# Side-chain swaps in a minibinder against a macro domain

The binder covers an exposed strand of its target, a macro domain-containing protein from Gnathostomata, along with a neighbouring helix and the loops on either side. This surface offers backbone groups for strand pairing, a hydrophobic patch and several charged side chains around the rim.

Target sequence: DISSMNEKITYVKGDLFACPKTDSLAHCISEDCRMGAGIAVLFKKKFGGVQELLNQQKKSGEVAVLKRDGRYIYYLITKKRASHKPTYENLQKSLEAMKSHCLKNGVTDLSMPRQGNPGS

Starting binder, 89 residues: PFYSIFVYMESEDESGDDYLIVIRNGEVNGEKTITVTTTNLTTGEVEVVTIVVSDYDDTDDAAEELINDVPDEIKGEIEAIIRLFFPVN

Predicted starting complex, target first:
């Protein structure tokens, strides 16, 4: 139902967390799990778990996962350092890893901010 | 499985528009479909592109059609999601 979707999404400019509360979420971070700028700061404030993410020891092209409030928060690892730019290759690999987790865990509803164009 | 993927694009400056791109697959009477809905959250304008999966042999061709109205800045990311979650073959 498109109208139901629009009601869920309308009207908080700049508020990613206005998405459906039952959706699993995804966003990109670096291997060092520094979430020092941009939307990553909001994820850190809302979901915490920096040490939990670091303990997963994920590399570029992989995904780290937290479970929060009955859903998954996916941290796509697309670069080695926070200051680097991601690549299309690492973004694609990270998305593949996320899809695998979604299939195993029955996740079909995802929301994410723009991850940025790698190399641009 | 049937996926519903929302991608939220916020303008980097105050004069640009915000967008919501929603990608879904479905099935009607045995015909599988993929729909990309692009909503300009600033103006309220909505563009919808739907394809019937059986009309396409190649996911790249389907993705090119599906992203026609998606803002250029995010086309690459949306195409990657389509290739991975919404293949036609």
């Amino acid at each position: 139902d498109i109208s139901s979707m629009n009601e869920k999404i309308t009207y908080v400019k700049g508020d990613l967390f206005a998405c459906p509360k039952t959706d699993s979420l995804a966003h990109c971070i670096s291997e060092d799990c520094r979430m020092g700028a941009g939307i990553a700061v909001l994820f850190k404030k809302k979901f915490g778990g920096v040490q939990e993410l670091l303990n997963q020891q994920k590399k570029s092209g992989e995904v780290a996962v937290l479970k929060r409030d009955g859903r998954y928060i996916y941290y796509l690892i697309t670069k080695k350092r926070a200051s680097h730019k991601p690549t299309y290759e690492n973004l694609q690999k990270s998305l593949e890893a996320m899809k695998s987790h979604c299939l195993k865990n029955g996740v079909t509803d995802l929301s994410m901010p723009r991850q940025g164009n790698p190399g641009s | 499985p049937f996926y519903s993927i929302f991608v939220y694009m916020e303008s980097e400056d105050e004069s640009g528009d915000d967008y919501l791109i929603v990608i879904r697959n479905g099935e009607v009477n045995g015909e599988k479909t993929i729909t990309v809905t692009t909503t300009n959250l600033t103006t309220g304008e909505v563009e919808v592109v739907t394809i019937v999966v059986s009309d396409y042999d190649d996911t790249d061709d389907a993705a090119e059609e599906l992203i026609n109205d998606v803002p250029d800045e995010i086309k690459g990311e949306i195409e990657a999601i389509i290739r991975l979650f919404f293949p036609v073959n």

In the starting design, Ser4, Phe6 and Tyr8 of the binder's first strand form backbone hydrogen bonds along the target from Thr108 to Arg114. The binder's second helix reaches from target Arg114 and Gln115 to the patch around target Leu95 and Met98. All structures and effects on binding described here are computed, so they are plausible estimates rather than measurements. Each mutant is built on the running best and compared with it, and swaps always refer to binder residues.

## 1. Phe85Tyr

Phe85Tyr leaves predicted affinity about the same. In the binder's second helix, Phe85 rests against target Met98, Lys99 and Leu110. Tyrosine gives up the Met98 contact but hydrogen-bonds to the backbone of target Leu95 and Lys99, while binder Phe2 settles against the same target helix. These gains and losses may offset each other, and the starting design remains the running best.

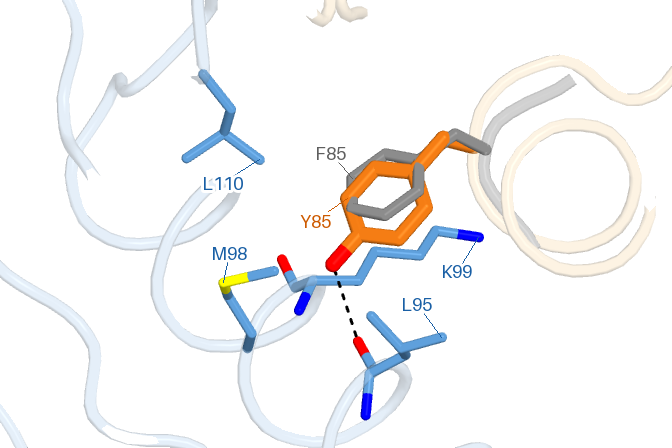
Phe85Tyr beside target Leu95, Met98, Lys99 and Leu110, with the old side chain in gray, the new one in orange and target residues in blue. Here and below, any dashes link polar atoms that lie close in one sampled model; the text follows the consensus of the predictions, so the two can differ.

## 2. Ser4Tyr

The Ser4Tyr mutant is expected to be a far weaker binder. Binder Ser4 pairs through its backbone with target Thr108 and Leu110, whereas the mutant cannot be placed reliably on the target. With no new contacts to inspect, one can only infer that a large, rigid ring fits poorly at this end of the paired strands. The swap is dropped.

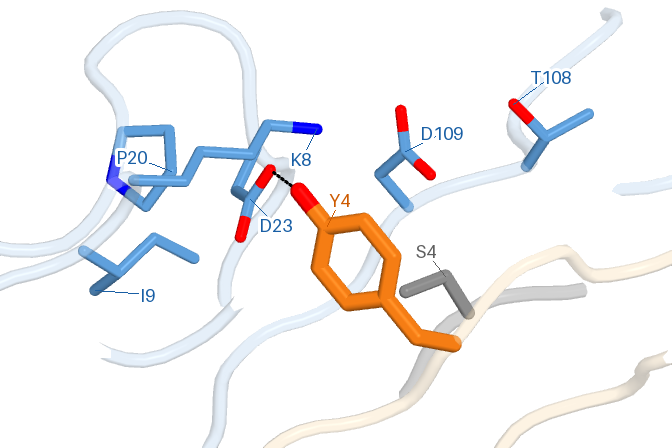
Ser4Tyr with target Lys8, Ile9, Pro20, Asp23, Thr108 and Asp109.

## 3. Glu12Met

With Glu12Met, predicted affinity increases, and this mutant becomes the running best. The glutamate sits in a binder loop without a lasting target contact, and methionine only grazes target Arg114. Elsewhere, binder Pro1 meets target Leu103 and binder Phe6 meets target Lys8, while binder Tyr8 and Leu84 lose some packing. These scattered changes do not clearly explain the gain.

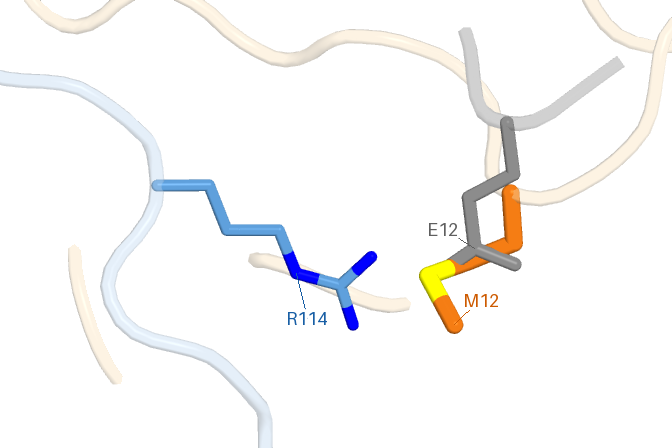
Glu12Met near target Arg114.

## 4. Ser4Thr + Met9Phe + Val88Leu

Ser4Thr + Met9Phe + Val88Leu is expected to hurt binding greatly and is not kept. Threonine preserves the backbone bonds at position 4, phenylalanine lies against target Arg114 as methionine does, and loop position 88 has no stable target contact either way. Binder Val7, however, loses target Met112, and binder Thr37 loses target Met5. The first strand may sit less snugly, but this mutant alone cannot show which swap is responsible.

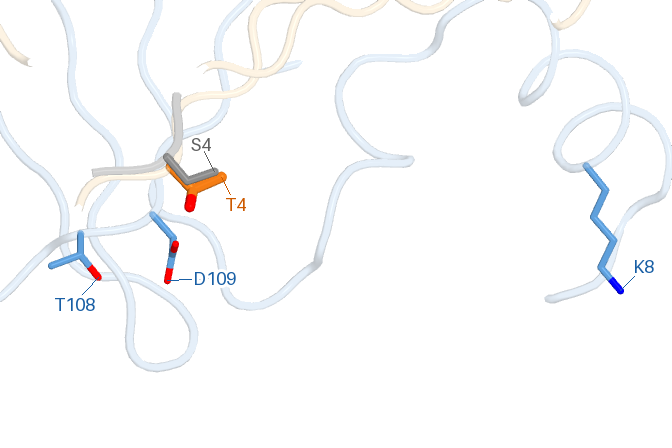
Ser4Thr with target Lys8, Thr108 and Asp109.

## 5. Phe6Arg

Phe6Arg is expected to give a stronger binder and is carried forward. Both residues pair with the backbone of target Leu110 and Met112 and touch target Ser111. Arginine trades a contact with target Lys8 for packing against target Pro20 and a salt bridge to target Asp23. Nearby, binder Tyr8 gains target Asp15, Leu16 and Cys19. A polar side chain probably suits the surroundings of Asp23 better than a hydrophobic one.

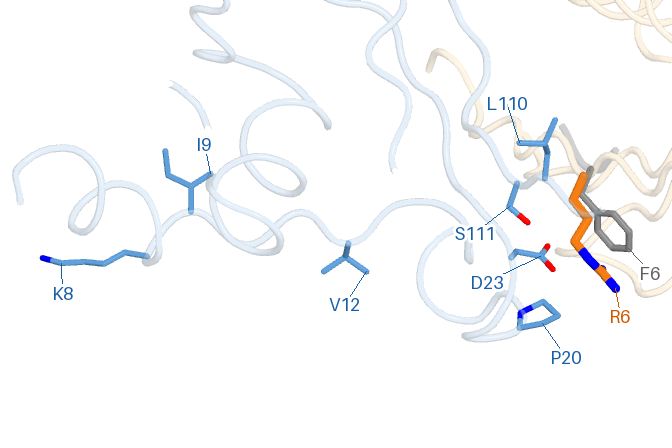
Phe6Arg among target residues including Lys8, Pro20, Asp23 and Ser111.

## 6. Arg6Lys + Glu10Arg + Glu73Asp

Predicted affinity is essentially unchanged by Arg6Lys + Glu10Arg + Glu73Asp. Lysine retains the salt bridge to target Asp23 but loses target Pro20. In the binder's loops, position 10 goes from brushing target Gly14 to brushing target Tyr11 and Arg114, and Asp73 adds a salt bridge to target Arg114 while keeping its backbone hydrogen bond. The extra charge pair brings no evident net benefit in this combination, so the running best stands.

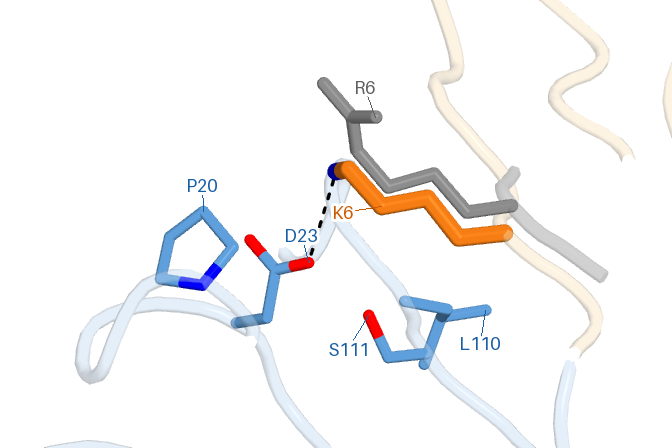
Arg6Lys with target Pro20, Asp23, Leu110 and Ser111.

## 7. Ser4Thr

On its own, Ser4Thr is expected neither to help nor to hurt, and serine stays. The backbone bonds to target Thr108 and Leu110 persist, and the added methyl group finds no new partner. The large predicted loss in mutant 4 therefore probably stems from Met9Phe, Val88Leu or the combination of swaps.

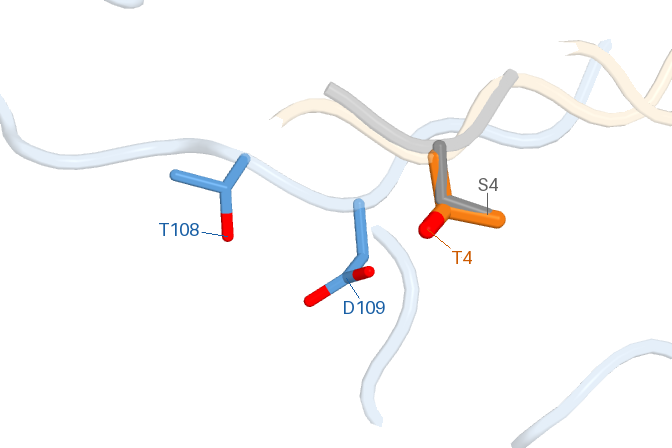
Ser4Thr beside target Thr108 and Asp109.

## 8. Thr38Val

Thr38Val makes no appreciable difference to predicted affinity and is set aside. Position 38 lies in the binder's third strand, where neither residue keeps up a contact with the target. Replacing a hydroxyl with a methyl group preserves the branched shape that strands favor, which may explain the tolerance.

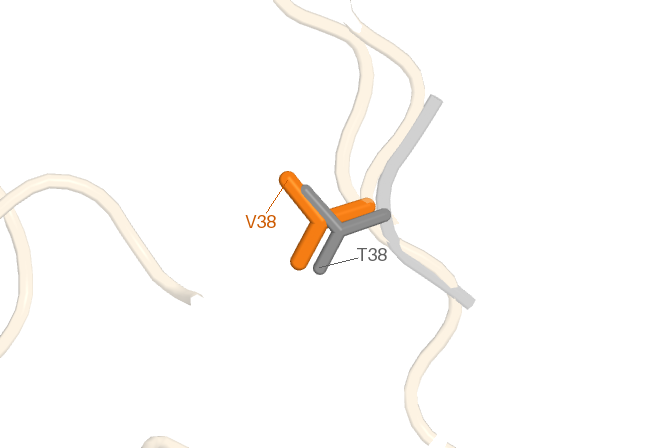
Thr38Val, with no target residue close enough to be drawn.

## 9. Ser4Thr + Leu41Lys + Ala80Ile

Ser4Thr + Leu41Lys + Ala80Ile increases predicted affinity, and all three swaps enter the running best. Threonine again keeps the strand pairing. In a binder loop, Leu41 only skims target Asp15, whereas lysine forms a salt bridge with it. In the second helix, Ala80 hardly reaches target Gln92, whereas the larger isoleucine packs against target Tyr88 and Gln92.

Binder Glu10 also gains hydrogen bonds to the backbone of target Lys13 and Asp15, although this brings it near the like charge of Asp15, and binder Leu84 loses its packing against target Lys99. Since Ser4Thr alone is neutral, the new charge pair and the fuller helix packing are the likelier causes, but their contributions cannot be separated.

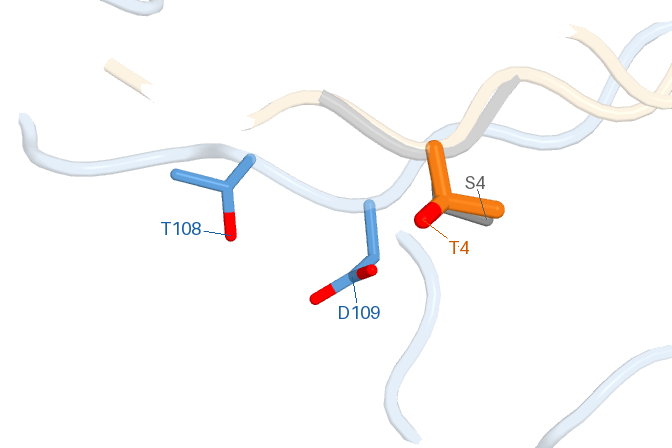
Ser4Thr, one of the three swaps, with target Thr108 and Asp109.

## 10. Tyr3Trp

The Tyr3Trp mutant is expected to bind about as well as the running best and is not adopted. Near the start of the first strand, tyrosine touches target Thr108. Tryptophan keeps that contact and extends to target Lys99, Cys102 and Leu103. Covering more of this helix apparently adds little, for reasons the contacts do not reveal.

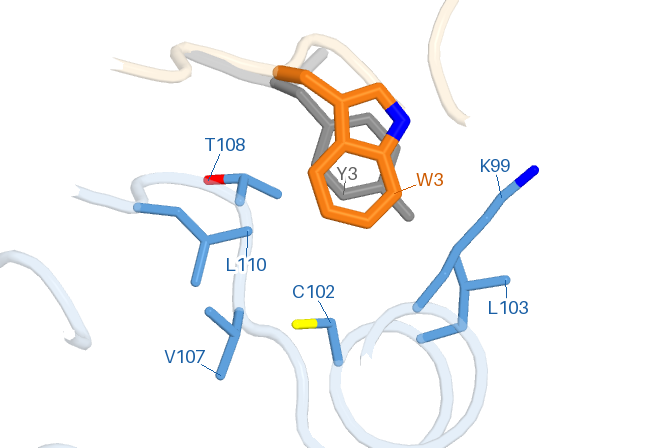
Tyr3Trp with target Lys99, Cys102, Leu103, Val107, Thr108 and Leu110.

## 11. Arg6Met

Predicted affinity decreases with Arg6Met, so arginine is retained. Methionine maintains the strand pairing and the contact with target Ser111, but loses target Pro20 and the salt bridge to target Asp23. Binder Glu10 also loses its hydrogen bonds to the backbone of target Lys13 and Asp15. As with phenylalanine, a nonpolar side chain seems a poorer match for this site.

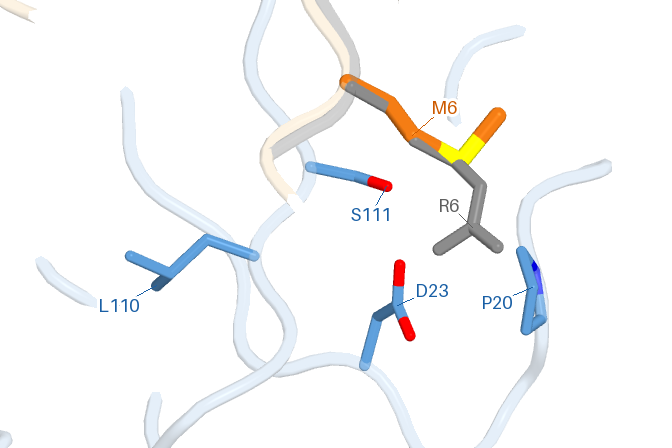
Arg6Met beside target Pro20, Asp23, Leu110 and Ser111.

## 12. Glu73Gln + Glu77Ala + Phe85Ala

Glu73Gln + Glu77Ala + Phe85Ala is expected to produce a much weaker binder and is discarded. Position 73 loses its hold on target Arg114. Binder Glu77 packs against target Arg114 and Gln115 and hydrogen-bonds to the Gln115 backbone, while alanine merely grazes target Tyr88. Alanine at position 85 no longer reaches target Met98, Lys99 or Leu110.

The binder shifts as a whole, its Tyr8 leaving target Asp15 and Leu16 and its Phe2 moving onto target Cys102, Thr108 and Leu110. Trimming side chains toward both ends of the second helix plausibly unseats it, though no single swap can be blamed.

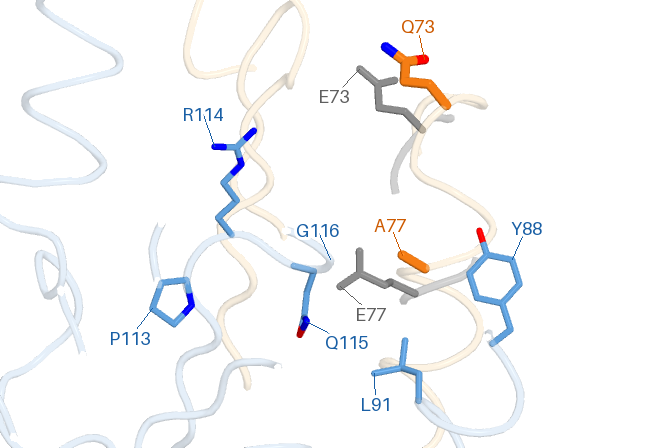
Glu77Ala and Glu73Gln with target Tyr88, Leu91, Pro113, Arg114, Gln115 and Gly116.

## 13. Arg6His

Arg6His has little effect on predicted affinity, and the running best is unchanged. Like methionine, histidine keeps the backbone bonds and target Ser111 while giving up target Pro20 and the salt bridge to target Asp23. That bridge thus appears dispensable. Across the residues tried here, polarity fits the outcomes better than ion pairing does.

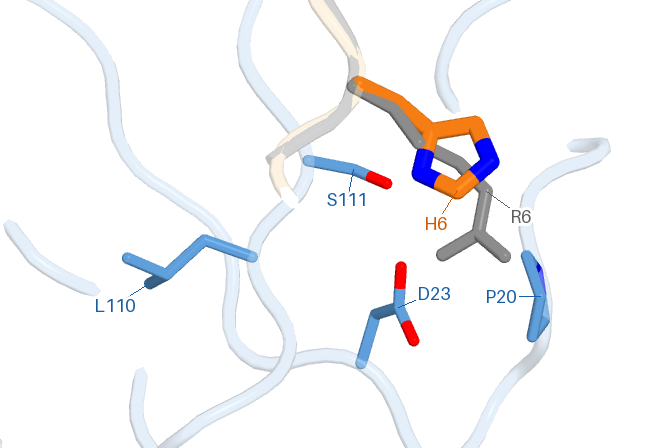
Arg6His with target Pro20, Asp23, Leu110 and Ser111.

## 14. Thr4Leu

Thr4Leu is expected to be neutral for binding, and threonine stays. Leucine makes the same backbone hydrogen bonds to target Thr108 and Leu110 and adds no contact. This position seems to work through its main chain, accepting serine, threonine or leucine, though not the bulkier tyrosine.

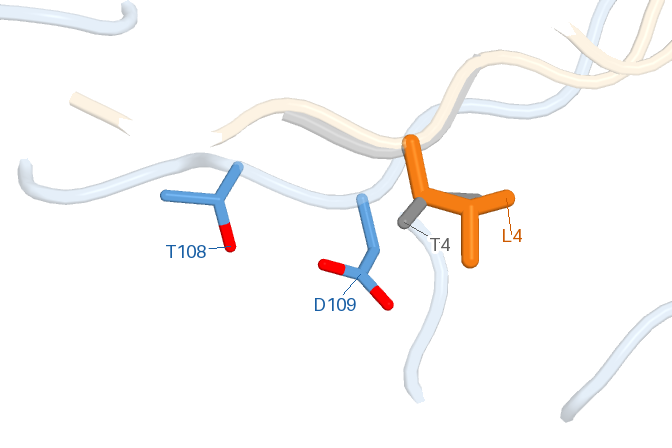
Thr4Leu beside target Thr108 and Asp109.

## 15. Glu73Gln

With Glu73Gln alone, predicted affinity holds steady, and the swap is not kept. Glutamine lies against target Arg114 and bonds to it through the binder backbone, just as glutamate does, so the negative charge seems unnecessary. This points to the alanine swaps, singly or in combination, as the likelier source of the loss in mutant 12.

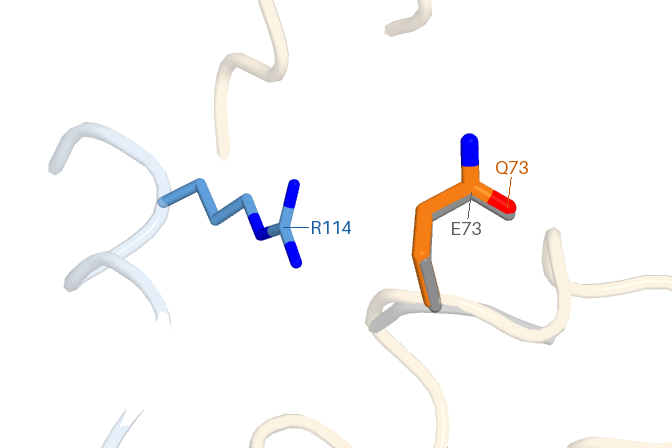
Glu73Gln next to target Arg114.

## 16. Tyr8Trp

Tyr8Trp yields much the same predicted affinity, so tyrosine remains. Both rings lie against target Asp15, Leu16 and Cys19, and both residues pair with the backbone of target Met112 and Arg114. Tryptophan adds a hydrogen bond to target Ser111 without evident benefit, suggesting that either aromatic residue fills this site adequately.

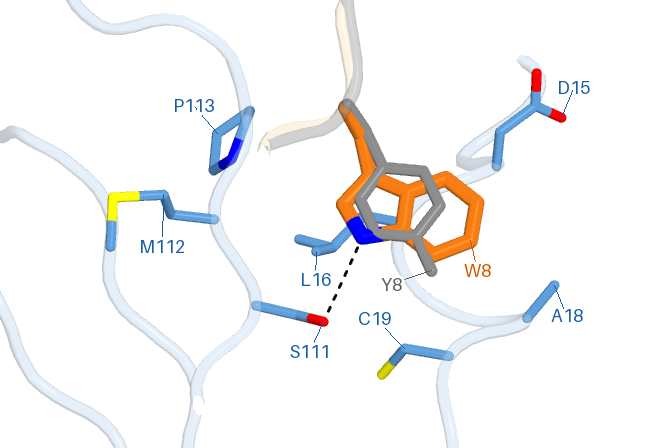
Tyr8Trp among target residues including Asp15, Leu16, Cys19, Ser111 and Met112.

## 17. Leu84Val

The Leu84Val mutant is expected to be neither a stronger nor a weaker binder, and leucine is retained. In the second helix, valine preserves the packing against target Leu95 and Glu96 and the backbone hydrogen bond to target Lys99. It also leans on that lysine, while binder Arg83 gains a hydrogen bond to target Gln92. A smaller aliphatic side chain appears sufficient here.

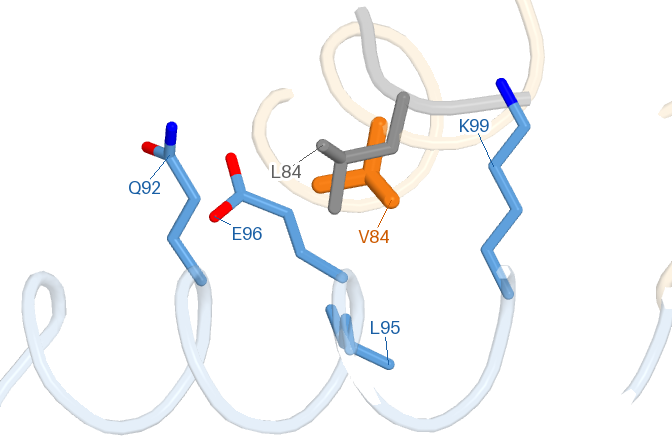
Leu84Val with target Gln92, Leu95, Glu96 and Lys99.

## The resulting design and the target's preferences

The best design overall is mutant 9, which differs from the start by Ser4Thr + Phe6Arg + Glu12Met + Leu41Lys + Ala80Ile. It is expected to be a far stronger binder than the starting design, and its interface is predicted with confidence.

Final sequence: PFYTIRVYMESMDESGDDYLIVIRNGEVNGEKTITVTTTNKTTGEVEVVTIVVSDYDDTDDAAEELINDVPDEIKGEIEIIIRLFFPVN

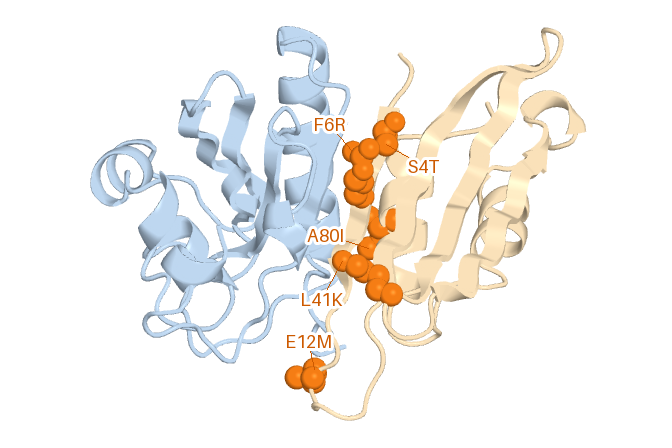
The whole final complex, with the target in pale blue, the binder in pale orange and the side chains that differ from the start as orange spheres.

The predictions favor a binder whose first strand pairs with target Thr108 to Arg114 through positions 4, 6 and 8. Position 4 takes a small or aliphatic residue, position 6 a polar one such as arginine or histidine near target Asp23, and position 8 an aromatic ring against target Leu16 and Cys19. On the second helix, the favored arrangement has Glu77 against target Arg114 and Gln115, an aliphatic residue at 84 and an aromatic one at 85. Binder Lys41 facing target Asp15 and binder Ile80 against target Tyr88 are favored as part of one set, and binder Met12 is favored for unclear reasons.

The predictions argue against tyrosine at position 4, a nonpolar residue at 6, and the combinations containing Met9Phe + Val88Leu or Glu77Ala + Phe85Ala. Enlarging the rings at positions 3 and 8 adds contacts but no predicted affinity.